# Mutating a helical minibinder against MarR

Our starting design was a 70-residue, three-helix minibinder that lay with its second helix across the target, a MarR transcriptional regulator from Actinomycetes. Every structure and every change in binding described here came from prediction, not measurement.

The target sequence: MRVTDVDPITRVRQSLQRQVVAAVLGNEKVARAHGLLVTDLQTLHLLVLREDVRTPSQISDATGMPTSTVTKLIDRLETAGYVRRRPDPADRRKTVLELVAESIAPLRVLYGRTDQEFDDLSRQFTDSELDTVARYLDAVSGFYQIDRLRP

The starting binder: SLAERFAELAATASTDEEFREAYKLAWRVLLRYDEARESGGEPSAELREAAAGAVVFLSEEFFRSLRRRR

On binder helix 2, Trp27 nestled among the target's Gln42, Thr43, Thr63 and Met65, with the binder's Leu30 and Leu31 extending the patch. Binder Asp34 hydrogen-bonded to the backbone of target Val38 and Thr39, and to the Thr39 side chain. The target's Glu28 took a hydrogen bond from binder Tyr33 and a salt bridge from binder Arg37. Helix 3 made only sparse contact. Each mutant was built on, and compared with, the best design so far, which we will call the template.

## K24I, D34T and V55T

Together, K24I, D34T and V55T reduced predicted binding, and the mutant could not be placed reliably. Binder Lys24 had hydrogen-bonded to the backbone of target Asp61, which an isoleucine side chain cannot do, and threonine probably could not reproduce the bonds of Asp34. Binder Val55 had only grazed target Gln42.

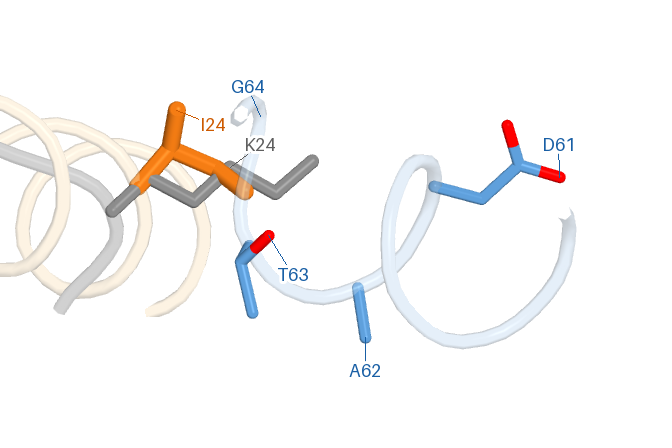
K24I near target Asp61, Thr63 and Gly64, with the old side chain gray, the new one orange and target residues blue. Dashes in these pictures mark polar contacts in a single prediction; the text counts only contacts that most of the models share.

## E49Q

E49Q left predicted binding unchanged. Neither glutamate nor glutamine engaged the target consistently from this spot on helix 3, so the charge seemed to matter little, although the binder moved and its Trp27 reached target Leu46.

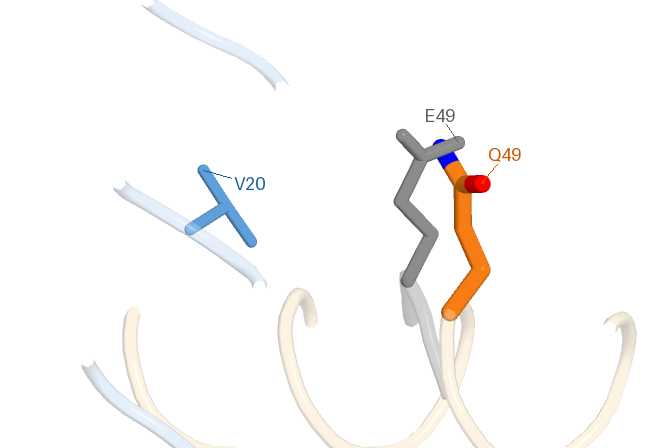
E49Q beside target Val20.

## E4Q, W27Q and A51M

Predicted binding was greatly reduced by E4Q, W27Q and A51M, and no dependable arrangement emerged. Of these binder positions, only 27 had been in the interface. Trading its broad indole ring for a small polar amide was the likeliest cause, though that mutation was not tested alone.

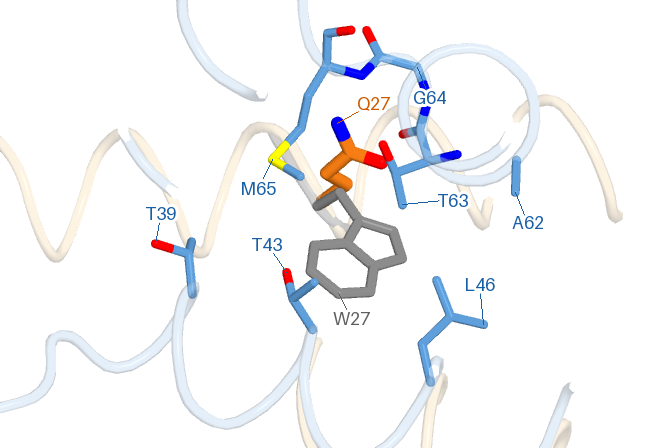
W27Q laid onto the earlier design's pose, among target Thr43, Leu46, Thr63 and Met65.

## E49D

With E49D, predicted binding stayed about the same. Aspartate kept the charge on a shorter side chain and, like glutamate, found no lasting partner on the target.

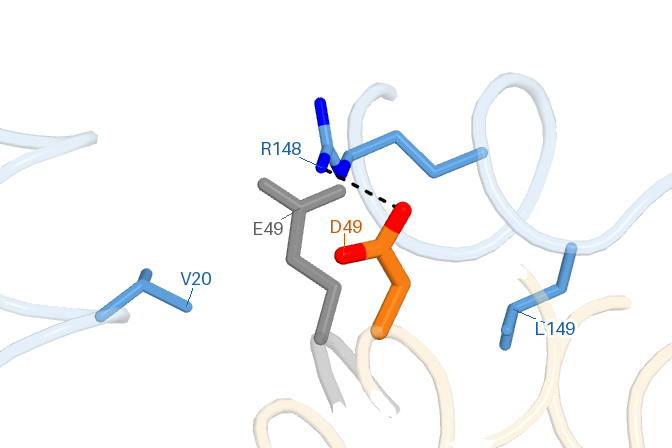
E49D with target Val20, Arg148 and Leu149.

## E8S

E8S made no real difference to predicted binding. The binder's position shifted, but this helix 1 residue stayed clear of the target before and after.

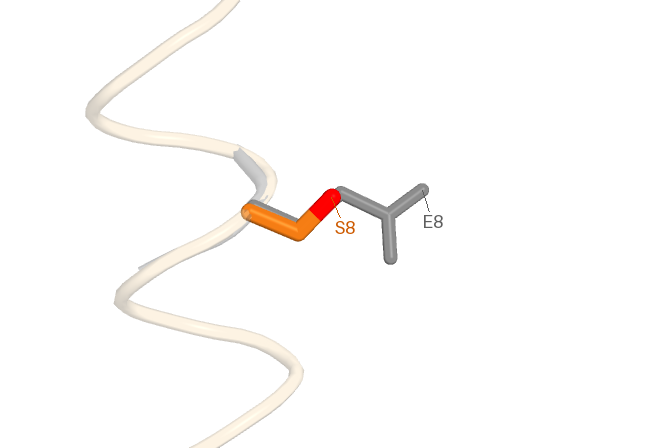
E8S, with the old binder laid onto the new pose and no target residue close enough to draw.

## E8L, K24R and D34E

The combination of E8L, K24R and D34E reduced predicted binding. Binder Leu8 lay outside the interface, and Arg24 did what lysine had done. Glu34 kept the hydrogen bonds, but both it and binder Tyr33 lost their packing against target Val38. Perhaps the longer acid could make those bonds only by displacing the helix.

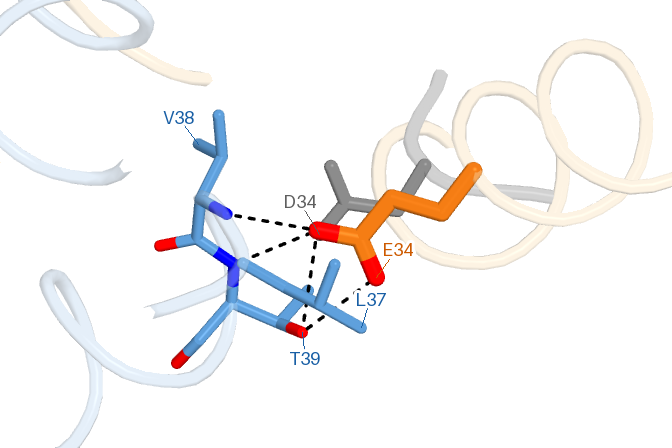
D34E against target Leu37, Val38 and Thr39.

## L30P

L30P sharply reduced predicted binding. Binder Leu30 had rested against target Val38 and Gln42, whereas the mutant had no trustworthy placement. Proline lacks the backbone hydrogen that a helix needs, so it probably distorted helix 2 as well as removing the leucine's contacts.

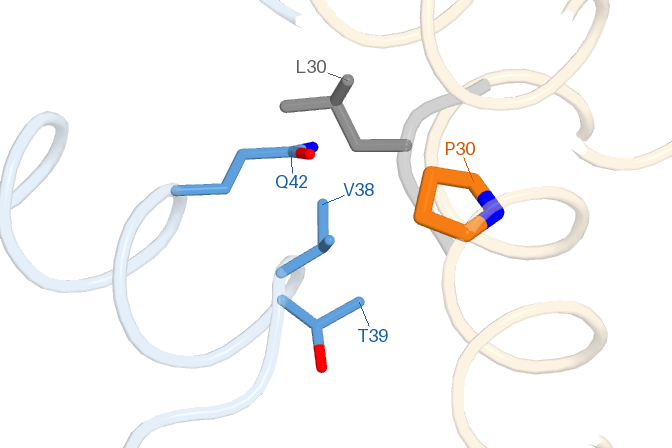
L30P near target Val38, Thr39 and Gln42.

## G53A

Predicted binding improved with G53A. The glycine had made no consistent contact, while the new methyl group brushed target Val20 as the binder resettled. That touch was light, and alanine's stronger preference for helices may also have steadied helix 3. This mutant became the template.

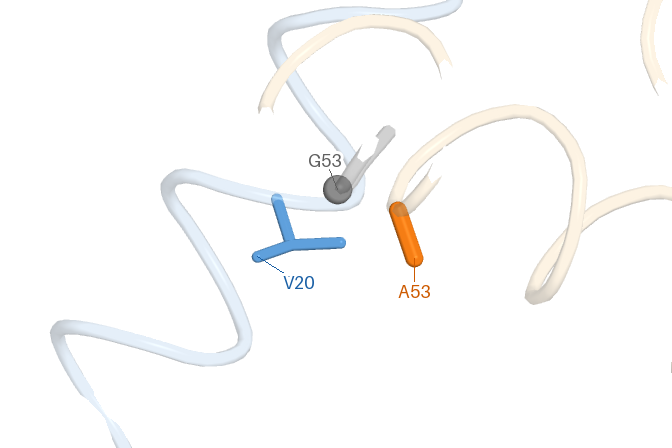
G53A beside target Val20.

## E60D, E61W and F63Y

The mutant carrying E60D, E61W and F63Y had reduced predicted binding. In the new template, binder Glu60 had leaned on target Ile146, and binder Glu61 had skimmed target Leu149. Both contacts disappeared, and neither new aromatic side chain found a partner to compensate.

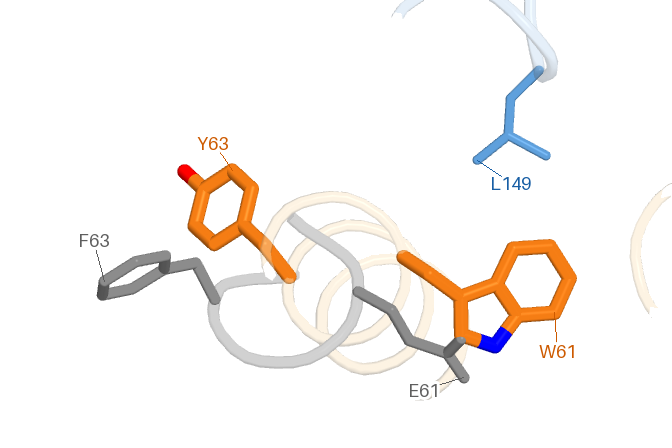
F63Y and E61W near target Leu149, with the old binder laid onto the new pose.

## W27F

On its own, W27F reduced predicted binding. Phenylalanine met target Gln42, Thr43, Thr63 and Met65 just as tryptophan had, so the contacts did not explain the loss. The smaller ring may have filled the site less completely in this template.

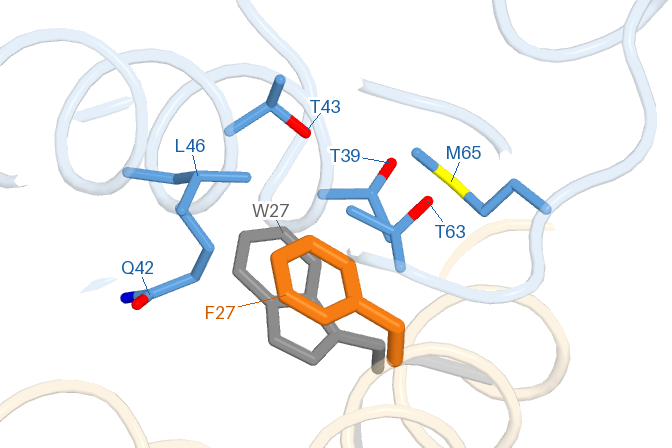
W27F among target Gln42, Thr43, Thr63 and Met65.

## E49F

E49F reduced predicted binding. Where the binder's glutamate had grazed target Val20, phenylalanine settled against target Val21. But the binder shifted, bringing its Arg64 near target Arg148, and repulsion between those positive charges may have outweighed the hydrophobic gain.

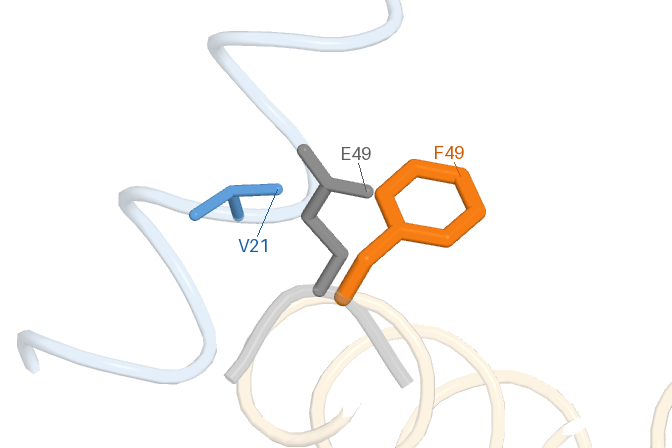
E49F beside target Val21.

## E49F, A52G and S65W

When E49F came with A52G and S65W, predicted binding improved. Binder Phe49 now lay across target Gln17, Val20 and Val21. Gly52 only skimmed the target helix that alanine had pressed against, and Trp65 reached target Val48, Leu49 and Arg108, where serine had held nothing. Binder Ser59 also gained a hydrogen bond to target Gln42.

Removing a methyl group plausibly let helix 3 reseat itself while the tryptophan covered a nonpolar patch. Since E49F alone had hurt, one or both companions made the difference, but we could not separate them. All three joined Ala53 in the template.

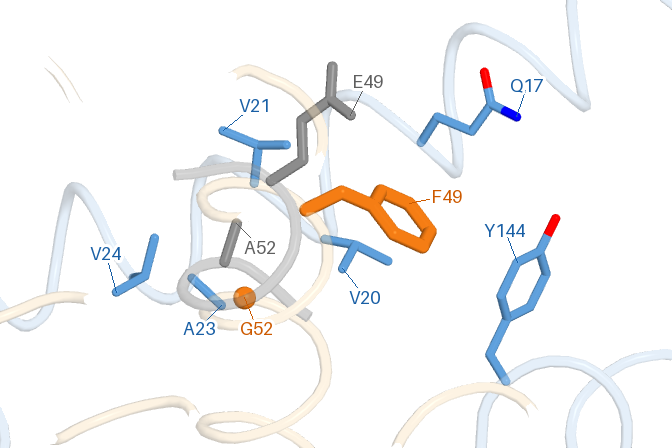
E49F and A52G along target Gln17, Val20, Val21, Ala23 and Val24.

## A53M, S59Y and W65I

Predicted binding was essentially unchanged by A53M, S59Y and W65I. Binder Met53 only brushed target Val20, as alanine had. Tyr59 exchanged serine's hydrogen bond for bonds to target Asn27 and His45, while Ile65 kept target Leu49 and traded Val48 and Arg108 for Arg50. Gains and losses appeared to cancel, and the template stayed.

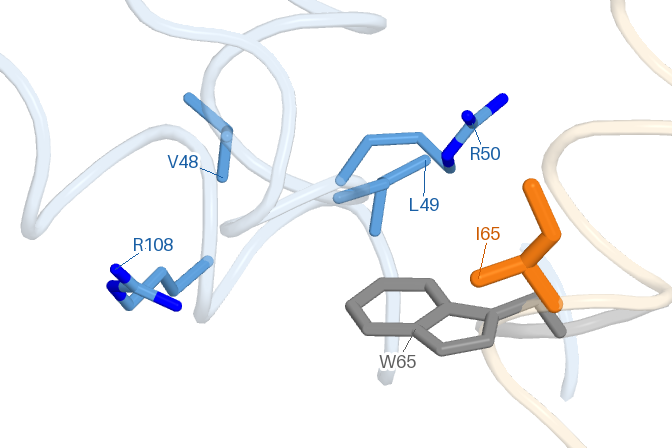
W65I with target Val48, Leu49, Arg50 and Arg108.

## L9Q, A13L and L30I

L9Q, A13L and L30I left predicted binding about where it was. Binder positions 9 and 13 were away from the interface. Ile30 preserved leucine's contacts with target Val38 and Gln42 and added Thr39, suggesting that a similar aliphatic side chain could serve here.

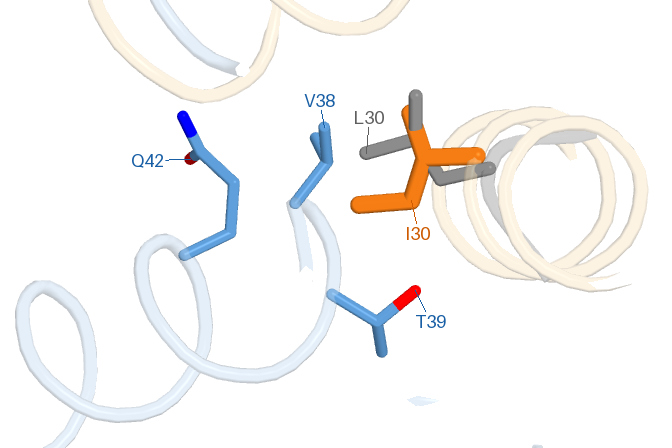
L30I against target Val38, Thr39 and Gln42.

## F19I, W27F and G52A

With F19I, W27F and G52A, predicted binding was reduced. Binder position 19 lost target Arg148, and position 27 lost target Leu46. Ala52 pressed against target Val20 and Val24, while binder Phe49 came away from target Gln17 and Val21, and binder Ser59 lost its hydrogen bond. The restored methyl may have pushed helix 3 outward, though any of the mutations could have contributed.

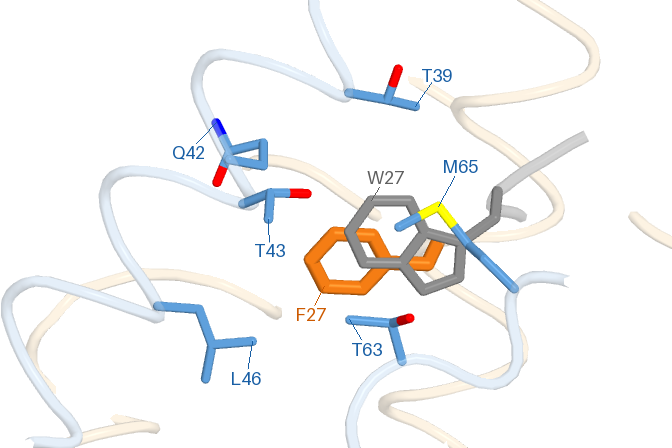
W27F with target Gln42, Leu46, Thr63 and Met65.

## R37W, G52I and E60S

A large reduction in predicted binding followed R37W, G52I and E60S. Tryptophan could not replace the salt bridge from binder Arg37 to target Glu28. Binder Ile52 met target Val21, and its bulk may explain why Phe49 left target Gln17. Binder position 60 had no regular partner either way, so suspicion fell on the other two mutations.

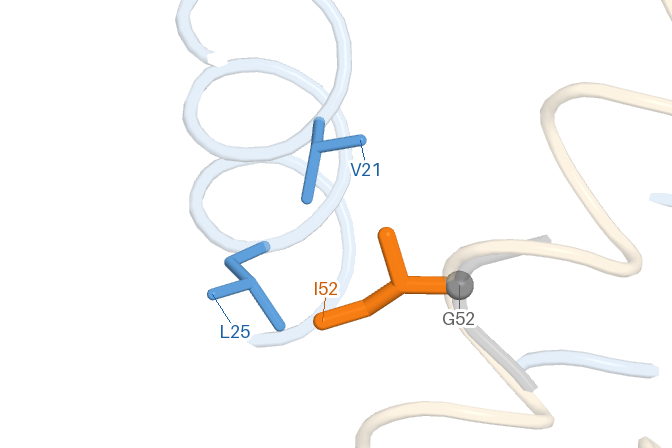
G52I near target Val21 and Leu25, with the old binder laid onto the new pose.

## W27F, E60Q and W65F

Predicted binding held roughly steady with W27F, E60Q and W65F. The smaller binder rings kept most of their contacts, although Phe27 gave up target Leu46 and Phe65 gave up target Arg108. Gln60 stayed out of contact, and binder Leu58 picked up target Gln42. Why W27F was tolerated here, after hurting alone, was not clear from the contacts. The template was kept.

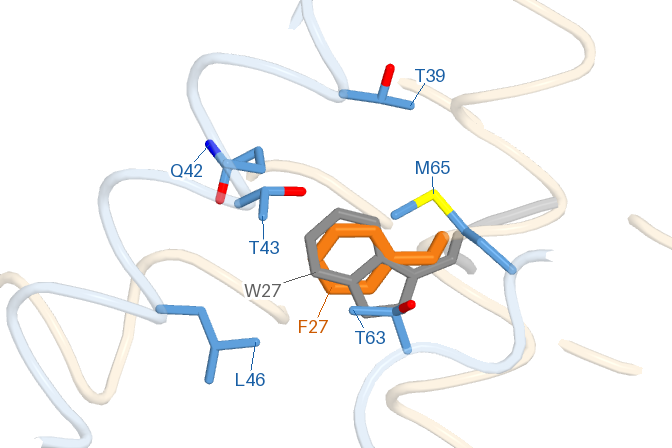
W27F amid target Gln42, Thr43, Leu46 and Met65.

## E38K, G52L and S59Q

E38K, G52L and S59Q strongly reduced predicted binding. Binder Lys38 still lay against target Leu37, and Gln59 kept the hydrogen bond to target Gln42 while adding one to His45. Leu52 pressed against target Val20 and Val24, and binder Phe19, Tyr33 and Phe49 lost packing with target Arg148, Glu28 and Gln17, respectively. Crowding at position 52 was a plausible cause, although the charge reversal at 38 could not be excluded.

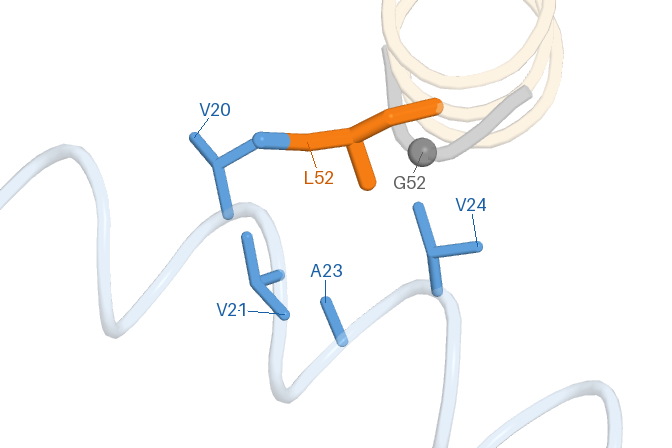
G52L against target Val20, Val21, Ala23 and Val24.

## The design with E49F, A52G, G53A and S65W

The best design overall carried E49F, A52G, G53A and S65W, all on helix 3. Its predicted binding was greatly improved over the start, and its interface was modelled with confidence.

Its sequence: SLAERFAELAATASTDEEFREAYKLAWRVLLRYDEARESGGEPSAELRFAAGAAVVFLSEEFFRWLRRRR

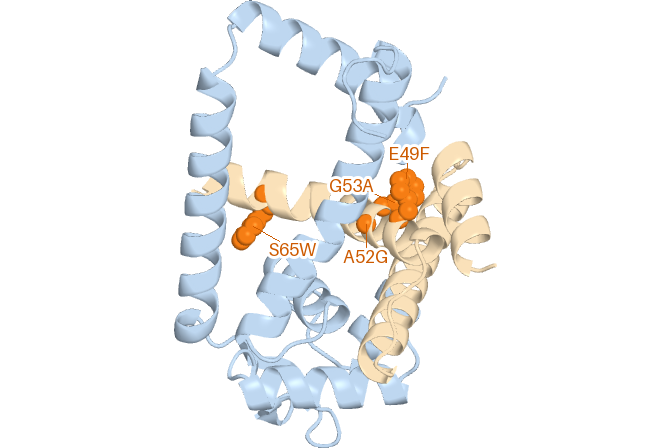
The whole final complex, with the target pale blue, the binder pale orange and the side chains that differ from the start as orange spheres.

## What this target wanted from a binder

The predictions favored an unbroken helix 2 with a nonpolar core and polar anchors. On the binder, that meant an aromatic ring at 27, most dependably tryptophan, and leucine or isoleucine at 30, next to Leu31. It also meant keeping Asp34 for the backbone of target Val38 and Thr39, and Tyr33 and Arg37 for target Glu28.

On helix 3, they favored large hydrophobic side chains toward the ends and small ones at 52 and 53. Binder Phe49 covered target Val20 and Val21, but was favored only in company with Gly52 and Trp65. Alanine beat glycine at 53. Tryptophan at 65 suited the patch around target Val48 and Leu49, and mutants with phenylalanine or isoleucine there did about as well.

The predictions disfavored proline within helix 2 and, from combined mutations only, a polar residue at 27, replacement of Asp34 or Arg37, and added bulk at 52. Every mutant that enlarged Gly52 had reduced predicted binding, most severely with isoleucine or leucine, so the favored binder left room where it crossed the target's Val20 and Val24.